# Side-chain replacements in a minibinder against an ABC transporter ATP-binding protein

The surface covered by the binder is a patch of helices, loops and strand residues on the ATP-binding protein of an ABC transporter from Eubacteriales. It mixes aromatic and aliphatic side chains with polar and charged ones, and the 72-residue minibinder meets it with two helices and their adjoining loops. Nothing here is measured: all structures and binding outcomes are computed predictions.

Target sequence: MKKLKETENSMIEMKNVSYSIEEGGKKRTLLKNITGSLEKGKISIISGPSGSGKTTLLYAIAGLLDDVEGSIVVDGTDITGLSSRKKNDYRLNNMSLIFQNLNLFSFMNVEDNILVPLYLTGKGIDKEVKERIKYYLDLMKLGQIQDKSIQTLSGGEQQRVAIIRALIGHPKVILCDEPTASLDSENVALFMETLENIRKEMDSTFVIVTHDSRVLCHGDHKITIVDGELHEEQREQPVFDARTV

Starting binder sequence: LDIEDIFRLMEDWVERADSDEAAYIVYRQFRGYVRDFLGFYPYSDEEIDEEHEELRRHFERALERARRRLRQ

Folding the sequences together gives this model.
């Protein structure tokens, strides 16, 4: 009984992941036998040039693509083996996505925007949820702005509100698709520092797809995709520590 | 999560609108949200078009209710 639990380091495990589409009447392979893993409680960065397959890989991990070959296991669940309905249910309950376009509602205040995921799932909005919003607003250095209109916020403040929205449902993994593309360098640094603080405080797992070189000096693990193939550029944490710049 | 929950949430906010212009802003932003939500789920182009049409029907009904409220 003493060796009952082994700590699983991996949040996401990929084995021989391939994906193809039809384009102009011809099959085009966008992911080519991708094998690798992304660790729990870490910020992993998937980089590569435009057209490399990095966004395609993010969507494959999110269970958004049909006919993905190989296997993708998220927190012990093989999502590639799930029916479309079960993939949708898994994604809804375990994942959050942060897009370049924040999709904040201009007619809602800050608190309403943060609560949209809970409004949509029918989960109760109780005192614990309200205290969690208060805590995240302080953690993000936004102040107690629950009643403010989104329109009064800077782009960087709106982005941090979108981060809080992504966290409010306690997802196992937060997937970010080019989250810094519209930010100046000061706000990129602030965004990455914010994610590091959340990761440390909450043991959260982040996966960031980006070509933004300002992001690449951050994060715990970097992988590169070129022409649909995964390339590990560096061995490791001791040699390259992205926590400091 | 059911897409009908998104439609219902939009209706609630359309019905609070003070004008047709304000209601249309709600509708446009929910239409964008639904587009991203449908991209989050593996819907076909035909299914996407059908859901956008259904969203528009929900909006038109909610707009009519909002107009009635404003006339009272």
């Amino acid at each position: 009984m003493k060796k009952l639990k082994e700590t699983e380091n991996s949040m996401i495990e990929m084995k021989n992941v391939s994906y193809s589409i039809e384009e102009g009447g011809k099959k085009r392979t966008l992911l080519k036998n991708i094998t690798g893993s992304l660790e729990k409680g870490k910020i992993s960065i998937i980089s590569g040039p435009s057209g490399s397959g990095k966004t395609t890989l993010l969507y494959a991990i999110a269970g958004l693509l049909d006919d993905v070959e190989g296997s993708i296991v998220v927190d012990g669940t093989d999502i590639t083996g799930l029916s479309s309905r079960k993939k949708n249910d898994y994604r809804l309950n375990n994942m959050s996505l942060i897009f370049q376009n924040l999709n904040l509602f201009s007619f809602m205040n800050v608190e309403d925007n943060i609560l949209v995921p809970l409004y949509l799932t029918g989960k109760g909005i109780d005192k614990e949820v309200k205290e969690r919003i208060k805590y995240y607003l302080d953690l993000m250095k936004l102040g107690q702005i629950q009643d403010k209109s989104i329109q009064t916020l800077s782009g960087g403040e709106q982005q941090r509100v979108a981060i809080i929205r992504a966290l409010i449902g306690h997802p196992k993994v937060i997937l970010c698709d080019e989250p810094t593309a519209s930010l100046d360098s000061e706000n990129v640094a602030l965004f990455m520092e914010t994610l590091e603080n959340i990761r440390k405080e909450m043991d959260s797992t982040f996966v960031i797809v980006t070509h933004d070189s300002r992001v690449l000096c951050h994060g715990d693990h970097k992988i590169t995709i070129v022409d649909g193939e995964l390339h590990e550029e560096q061995r490791e944490q001791p040699v390259f520590d992205a926590r400091t710049v | 999560l059911d897409i009908e929950d998104i439609f219902r949430l939009m209706e609630d906010w359309v019905e609070r609108a003070d004008s047709d212009e304000a209601a249309y802003i709600v509708y446009r932003q929910f239409r964008g949200y639904v587009r991203d939500f449908l991209g989050f789920y593996p819907y076909s182009d035909e299914e996407i078009d059908e859901e956008h049409e259904e969203l528009r029907r929900h909006f038109e009904r909610a707009l009519e209710r909002a107009r009635r409220r404003l006339r009272q």

Each mutant is made from, and compared with, the best design up to that point, called the parent.

## Helix 2 at the target's aromatic loop

The first mutant replaces Q with Y at position 29, in helix 2. Binder Q29 lies against target F105 and F107 and hydrogen-bonds to both the backbone and side chain of target S106. Predicted affinity is severely compromised. No reliable bound arrangement emerges, so the cause can only be inferred: a rigid tyrosine ring probably cannot reproduce the amide's hydrogen bonds.

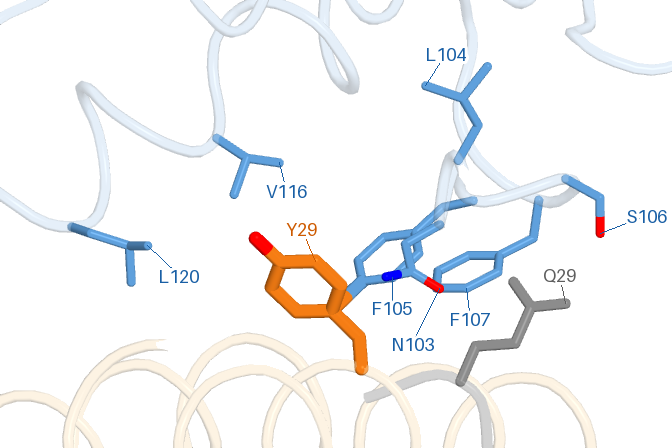
Q to Y at position 29 near target F105, S106 and F107, with the old side chain gray, the new one orange and target residues blue. Only one of the repeated predictions is pictured each time, with dashes for its possible hydrogen bonds; only those that persist from model to model count as bonds in the text.

## Helix 1 and the loop after helix 2

D to R at position 5 alters a helix 1 residue that only grazes target L120. This mutant outperforms the parent in predicted binding and takes its place. Binder R5 rests against target L120, T121 and G122, while the backbone of binder L1 gains a hydrogen bond to target D89 and binder Y41 meets target Y59. The longer arginine likely covers surface that aspartate cannot reach.

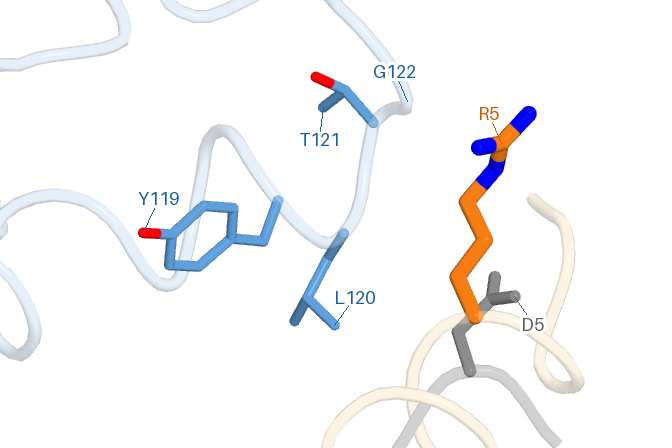
D to R at position 5, with target Y119, L120, T121 and G122.

P to G at position 42, in the loop after helix 2, removes a ring that touches target L65. With glycine in place, modelled binding stays about level, and the parent is kept. Binder G42 brushes target L64 and R91. Binder F40 gains packing and a backbone hydrogen bond with target R91, but the contacts with target D89 and Y59 lapse, so gains and losses may cancel.

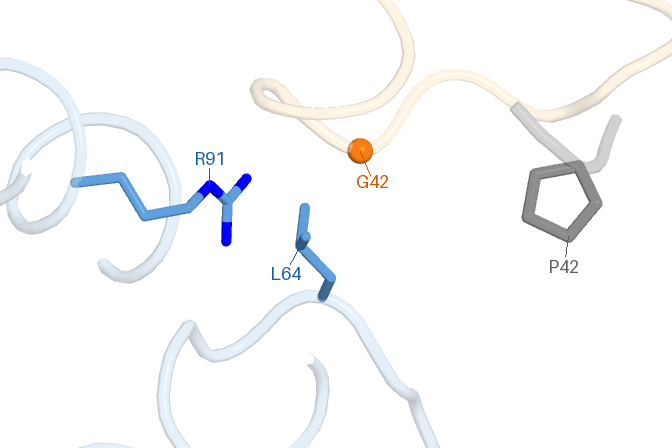
P to G at position 42 near target L64 and R91, with the old binder overlaid on the new pose.

I to V at position 6 shortens a helix 1 side chain resting on target L120. The net prediction is essentially unaffected binding, and the replacement is not carried forward. Valine still reaches target L120, as does binder L9, which suggests that the extra carbon is dispensable in this parent.

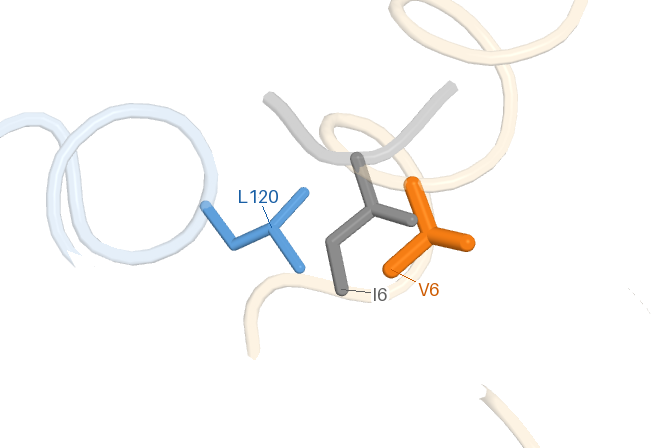
I to V at position 6, with target L120.

## Helix 2 beside target N103

F to Q at position 37 replaces a helix 2 ring that makes only marginal contact with target R91. The computed hold on the target is tighter, and this mutant becomes the parent. Binder Q37 settles against target N103 and the binder shifts, bringing its R5, L9 and F40 onto target Y119, V116 and N88, respectively, while some other contacts are lost. An amide may suit this polar neighborhood better than a poorly engaged ring, though the benefit could also come from the repositioning.

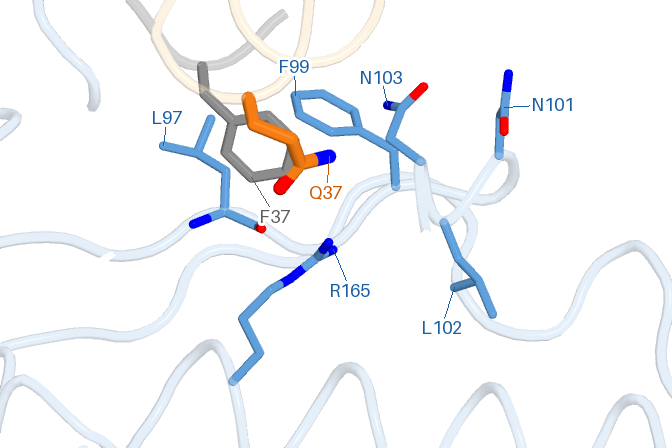
F to Q at position 37, with target F99, N101, N103 and R165.

D to Q at position 36 changes the adjacent residue, which hydrogen-bonds to target N103. Predicted affinity is compromised, so the parent stands. Glutamine keeps that bond and adds packing against target F99 and N103, but binder Q37 leaves N103, and binder R5 and L9 lose target Y119 and V116. The local gain seems to be outweighed by these losses.

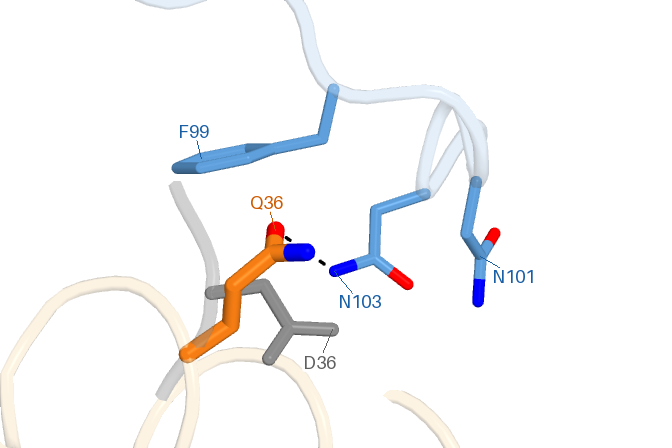
D to Q at position 36, with target F99, N101 and N103.

## The hydrophobic center and its borders

I to V at position 6 is now made in the shifted parent, where isoleucine touches target V116 as well as L120. The mutant underperforms the parent in modelled binding. Valine keeps only target L120, and binder L38 loses its backbone hydrogen bond to target R91. The extra carbon apparently matters once it can reach V116, so the same replacement can fare differently in different parents.

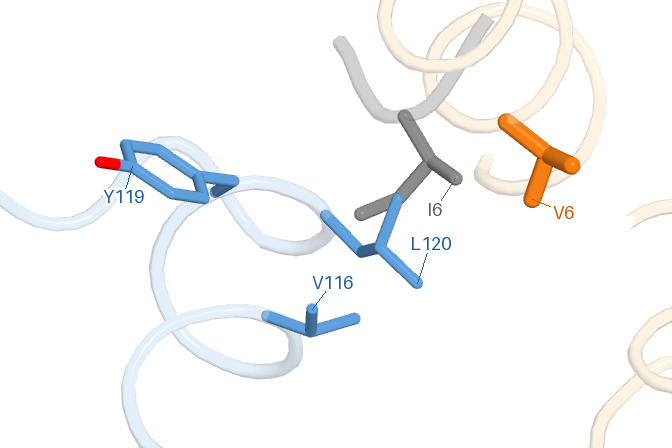
I to V at position 6, with target V116, Y119 and L120.

Y to F at position 33 removes the hydroxyl from a helix 2 ring that contacts target F105, V116 and R165. With phenylalanine in place, predicted binding falls. The binder shifts, leaving the ring on target F105 and L120, and binder F30 loses target M108. The hydroxyl may help orient the ring toward the polar target R165, although no hydrogen bond is modelled there.

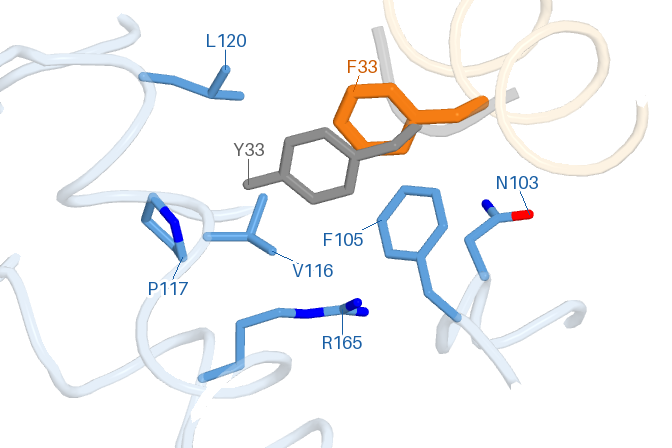
Y to F at position 33, with target F105, V116, L120 and R165.

W to V at position 13 shrinks a helix 1 residue that covers target F107 and M108. The predicted result is much poorer binding. The mutant cannot be placed on the target with confidence, plausibly because valine offers far less surface than the broad indole ring.

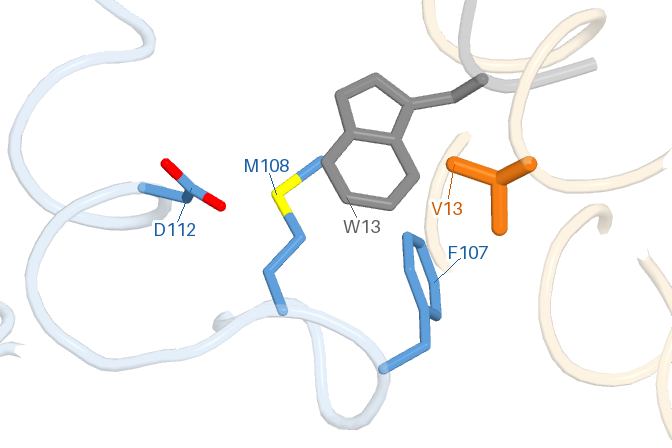
W to V at position 13, with target F107, M108 and D112.

Q to L at position 29 exchanges the amide that bonds to target S106, between F105 and F107, for a nonpolar group of similar size. The expected hold on the target is far looser, and no dependable complex is obtained. Since leucine could in principle pack against the two rings, the missing hydrogen bonds are the likely cause.

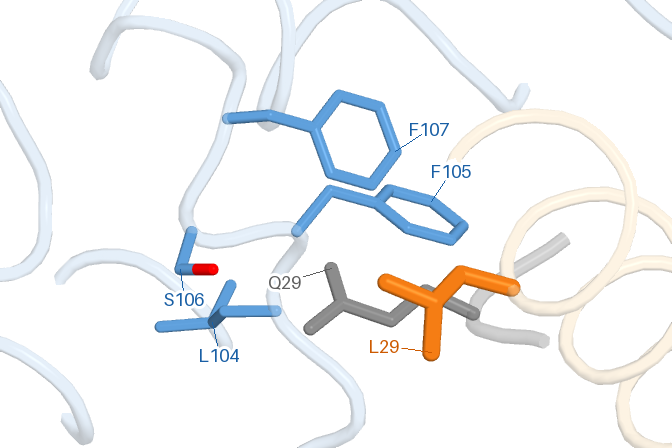
Q to L at position 29, with target L104, F105, S106 and F107.

L to D at position 38 puts a charge in helix 2, where leucine contacts target L92 and L120 and bonds through its backbone to target R91. Computed affinity is heavily compromised. The binder moves, its D38 only skims target L64, and its L9 and Y33 both lose target V116. A carboxylate is probably too costly to bury between two leucines.

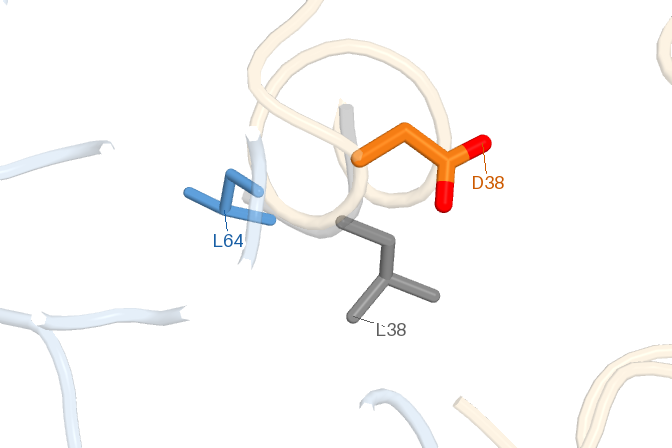
L to D at position 38 near target L64, with the old binder overlaid on the new pose.

L to D at position 1 changes the binder's N-terminal residue, which lies against target L92, N93, L120 and T121. In predicted binding, the mutant trails the parent by a wide margin. Binder D1 makes no lasting contact, and binder D2 moves onto target L92, close to the like-charged target D89. Lost hydrophobic packing and charge repulsion may both contribute.

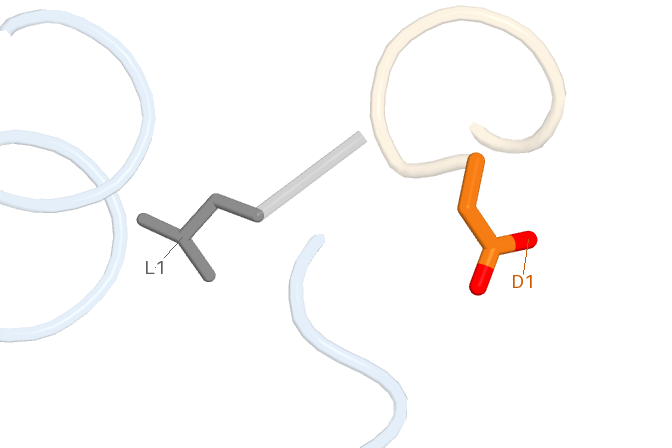
L to D at position 1, with the old binder overlaid on the new pose and no target residue near enough to draw.

Q to T at position 29 places a shorter polar side chain at the site facing target F105, S106 and F107. With threonine in place, predicted binding falls steeply, and no trustworthy pose is found. Taken with tyrosine and leucine, this suggests that the site needs glutamine's reach and hydrogen-bonding geometry together. The parent still carries only R5 and Q37 as replacements.

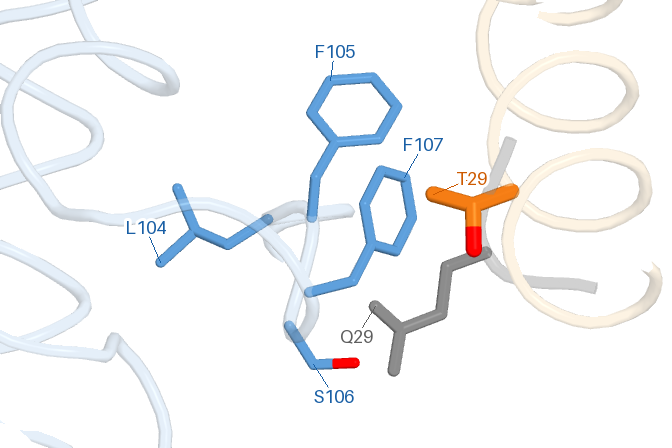
Q to T at position 29, with target L104, F105, S106 and F107.

## Both helices and the edge by the target's strands

One mutant combines V to L at position 34, D to Q at position 36 and P to G at position 42. In the parent, binder V34 and P42 have no stable target contact, and D36 hydrogen-bonds to target N103. The overall prediction is improved binding, and all three replacements pass into the new parent.

Binder Q36 lies against target F99 and N103 and hydrogen-bonds to N103 and the backbone of N101. Binder L34 lightly touches target L120, and G42 grazes target L64, N88 and R91. As the pose shifts, binder R5 gains hydrogen bonds to the backbone of target L118 and K123, while binder Q37 leaves target N103 and binder L38 loses its bond to target R91. Q36 alone scored below its parent and G42 alone was neutral in an earlier one, while L34 is untested by itself, so no single replacement can be credited.

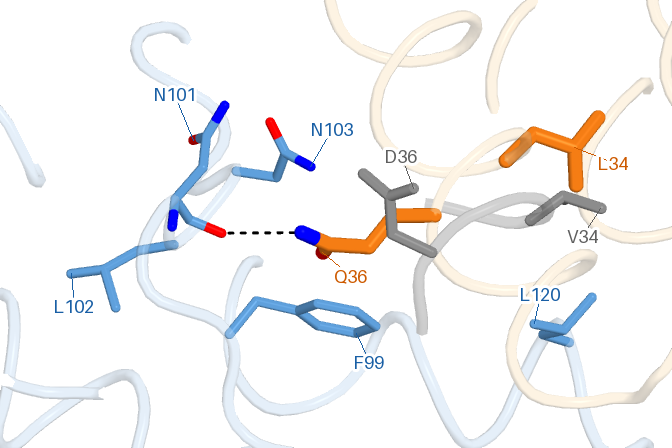
D to Q at position 36 and V to L at position 34, with target F99, N101, N103 and L120.

Another mutant joins W to V at position 13, G to N at position 32 and Y to F at position 33. Binder W13 covers target F107 and M108, G32 grazes target N103, and Y33 contacts target F105 and V116. The modelled hold is looser, and the parent is retained. Binder V13 and N32 keep the old partners and F33 adds target L120, but R5 loses both hydrogen bonds to the target backbone. Valine at position 13 is thus compatible with a bound pose in this setting. V13 and F33 were each unfavorable alone, and either may contribute here.

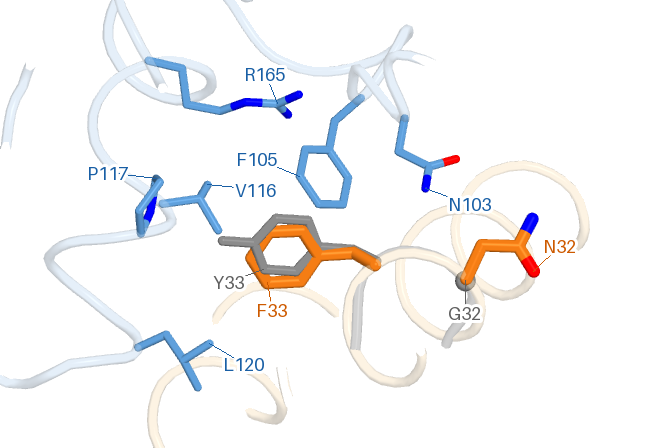
Y to F at position 33 and G to N at position 32, with target N103, F105, V116 and L120.

I to V at position 6, W to Y at position 13 and F to W at position 40 are made together. Binder I6 touches target Y119 and L120, W13 touches target F107 and M108, and F40 sits on target R91, M95, S96 and L97. Predicted affinity is essentially unaltered, so the parent stays. All three positions keep these partners; binder Y13 adds a hydrogen bond to target D112, and W40 extends to target A62, L64 and L175. These gains may be offset by the smaller side chains at positions 6 and 13, or by binder Y41 losing target R91.

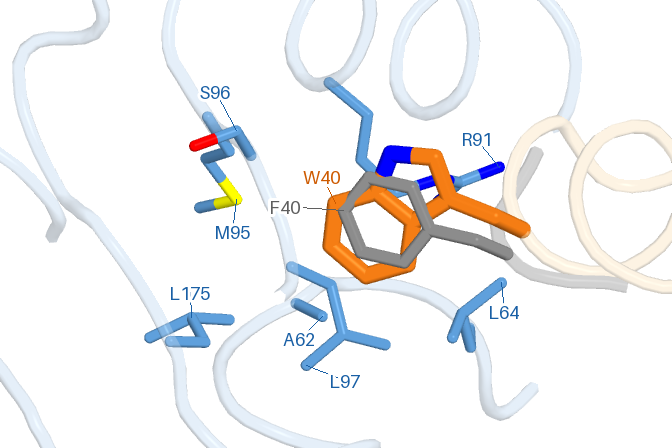
F to W at position 40, with target A62, L64, R91, M95, S96, L97 and L175.

G to E at position 42 adds an acidic side chain where the binder loop skims target L64, N88 and R91. The mutant greatly underperforms the parent in computed binding. Binder E42 lies near the like-charged target D66, and the pose shifts, breaking the hydrogen bonds from binder D2 and R5 to the backbone of target L120 and L118. Repulsion is a likelier cause than lost flexibility, since rigid proline was tolerated here in earlier parents.

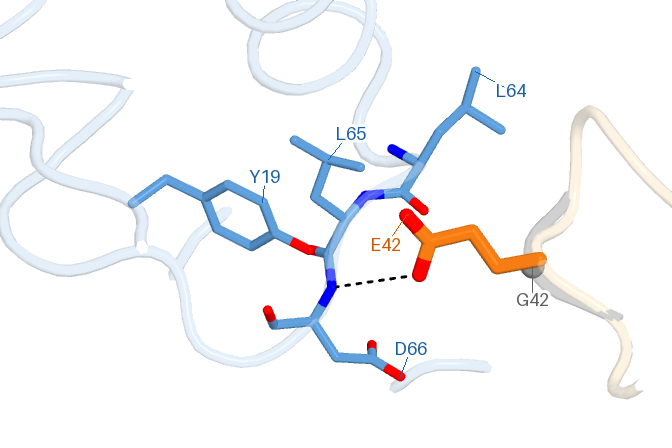
G to E at position 42 near target Y19, L64, L65 and D66, with the old binder overlaid on the new pose.

I to V at position 6, V to A at position 26 and F to I at position 30 together trim three nonpolar side chains. Binder I6 contacts target Y119 and L120, V26 contacts target F107, and F30 spans target F105, F107 and M108. With these in place, predicted binding drops sharply. Binder A26 keeps its partner, but V6 loses target Y119, I30 loses target M108, and R5 loses its bond to target L118. Thinner packing across both helices is a plausible cause, though the replacements' shares cannot be separated.

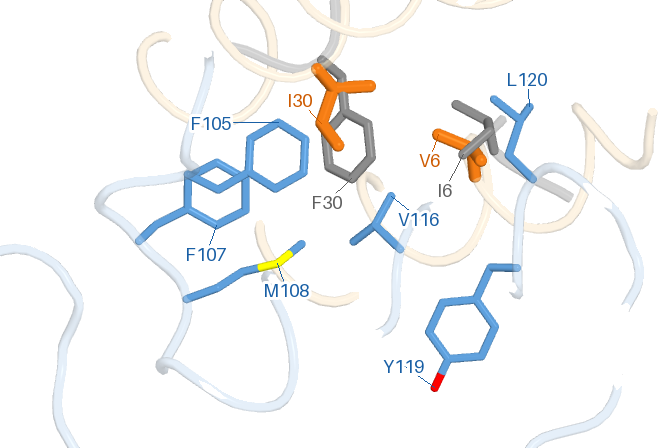
F to I at position 30 and I to V at position 6, with target F105, F107, M108, Y119 and L120.

## The whole interface

The best design carries D to R at position 5, V to L at position 34, D to Q at position 36, F to Q at position 37 and P to G at position 42. Its predicted binding is far better than that of the starting design, and its interface is modelled with confidence.

Final binder sequence: LDIERIFRLMEDWVERADSDEAAYIVYRQFRGYLRQQLGFYGYSDEEIDEEHEELRRHFERALERARRRLRQ

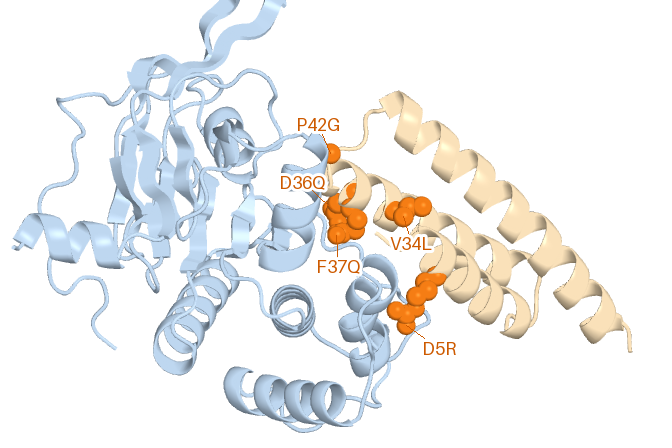
The final complex, with the target pale blue, the binder pale orange and side chains that differ from the start as orange spheres.

The predictions favor a broad hydrophobic face held in register by a few hydrogen bonds. At the target's aromatic loop, they favor glutamine at binder position 29 to bond with target S106, surrounded by large aromatic residues at positions 13 and 30 and tyrosine at 33. Around target V116, Y119 and L120, they favor leucine at binder positions 1, 9 and 38, isoleucine at 6, and an arginine at 5 that can reach the target backbone.

Toward the end of helix 2, the preference is for glutamine over phenylalanine at position 37, with glutamine at 36 favored only in the company of L34 and G42. An aromatic residue at position 40 covers the target's strand, where there appears to be room for tryptophan. The predictions argue against replacing binder Q29, trimming several packing residues at once, and placing acidic side chains at positions 1, 38 or 42, which lie near target leucines or aspartates.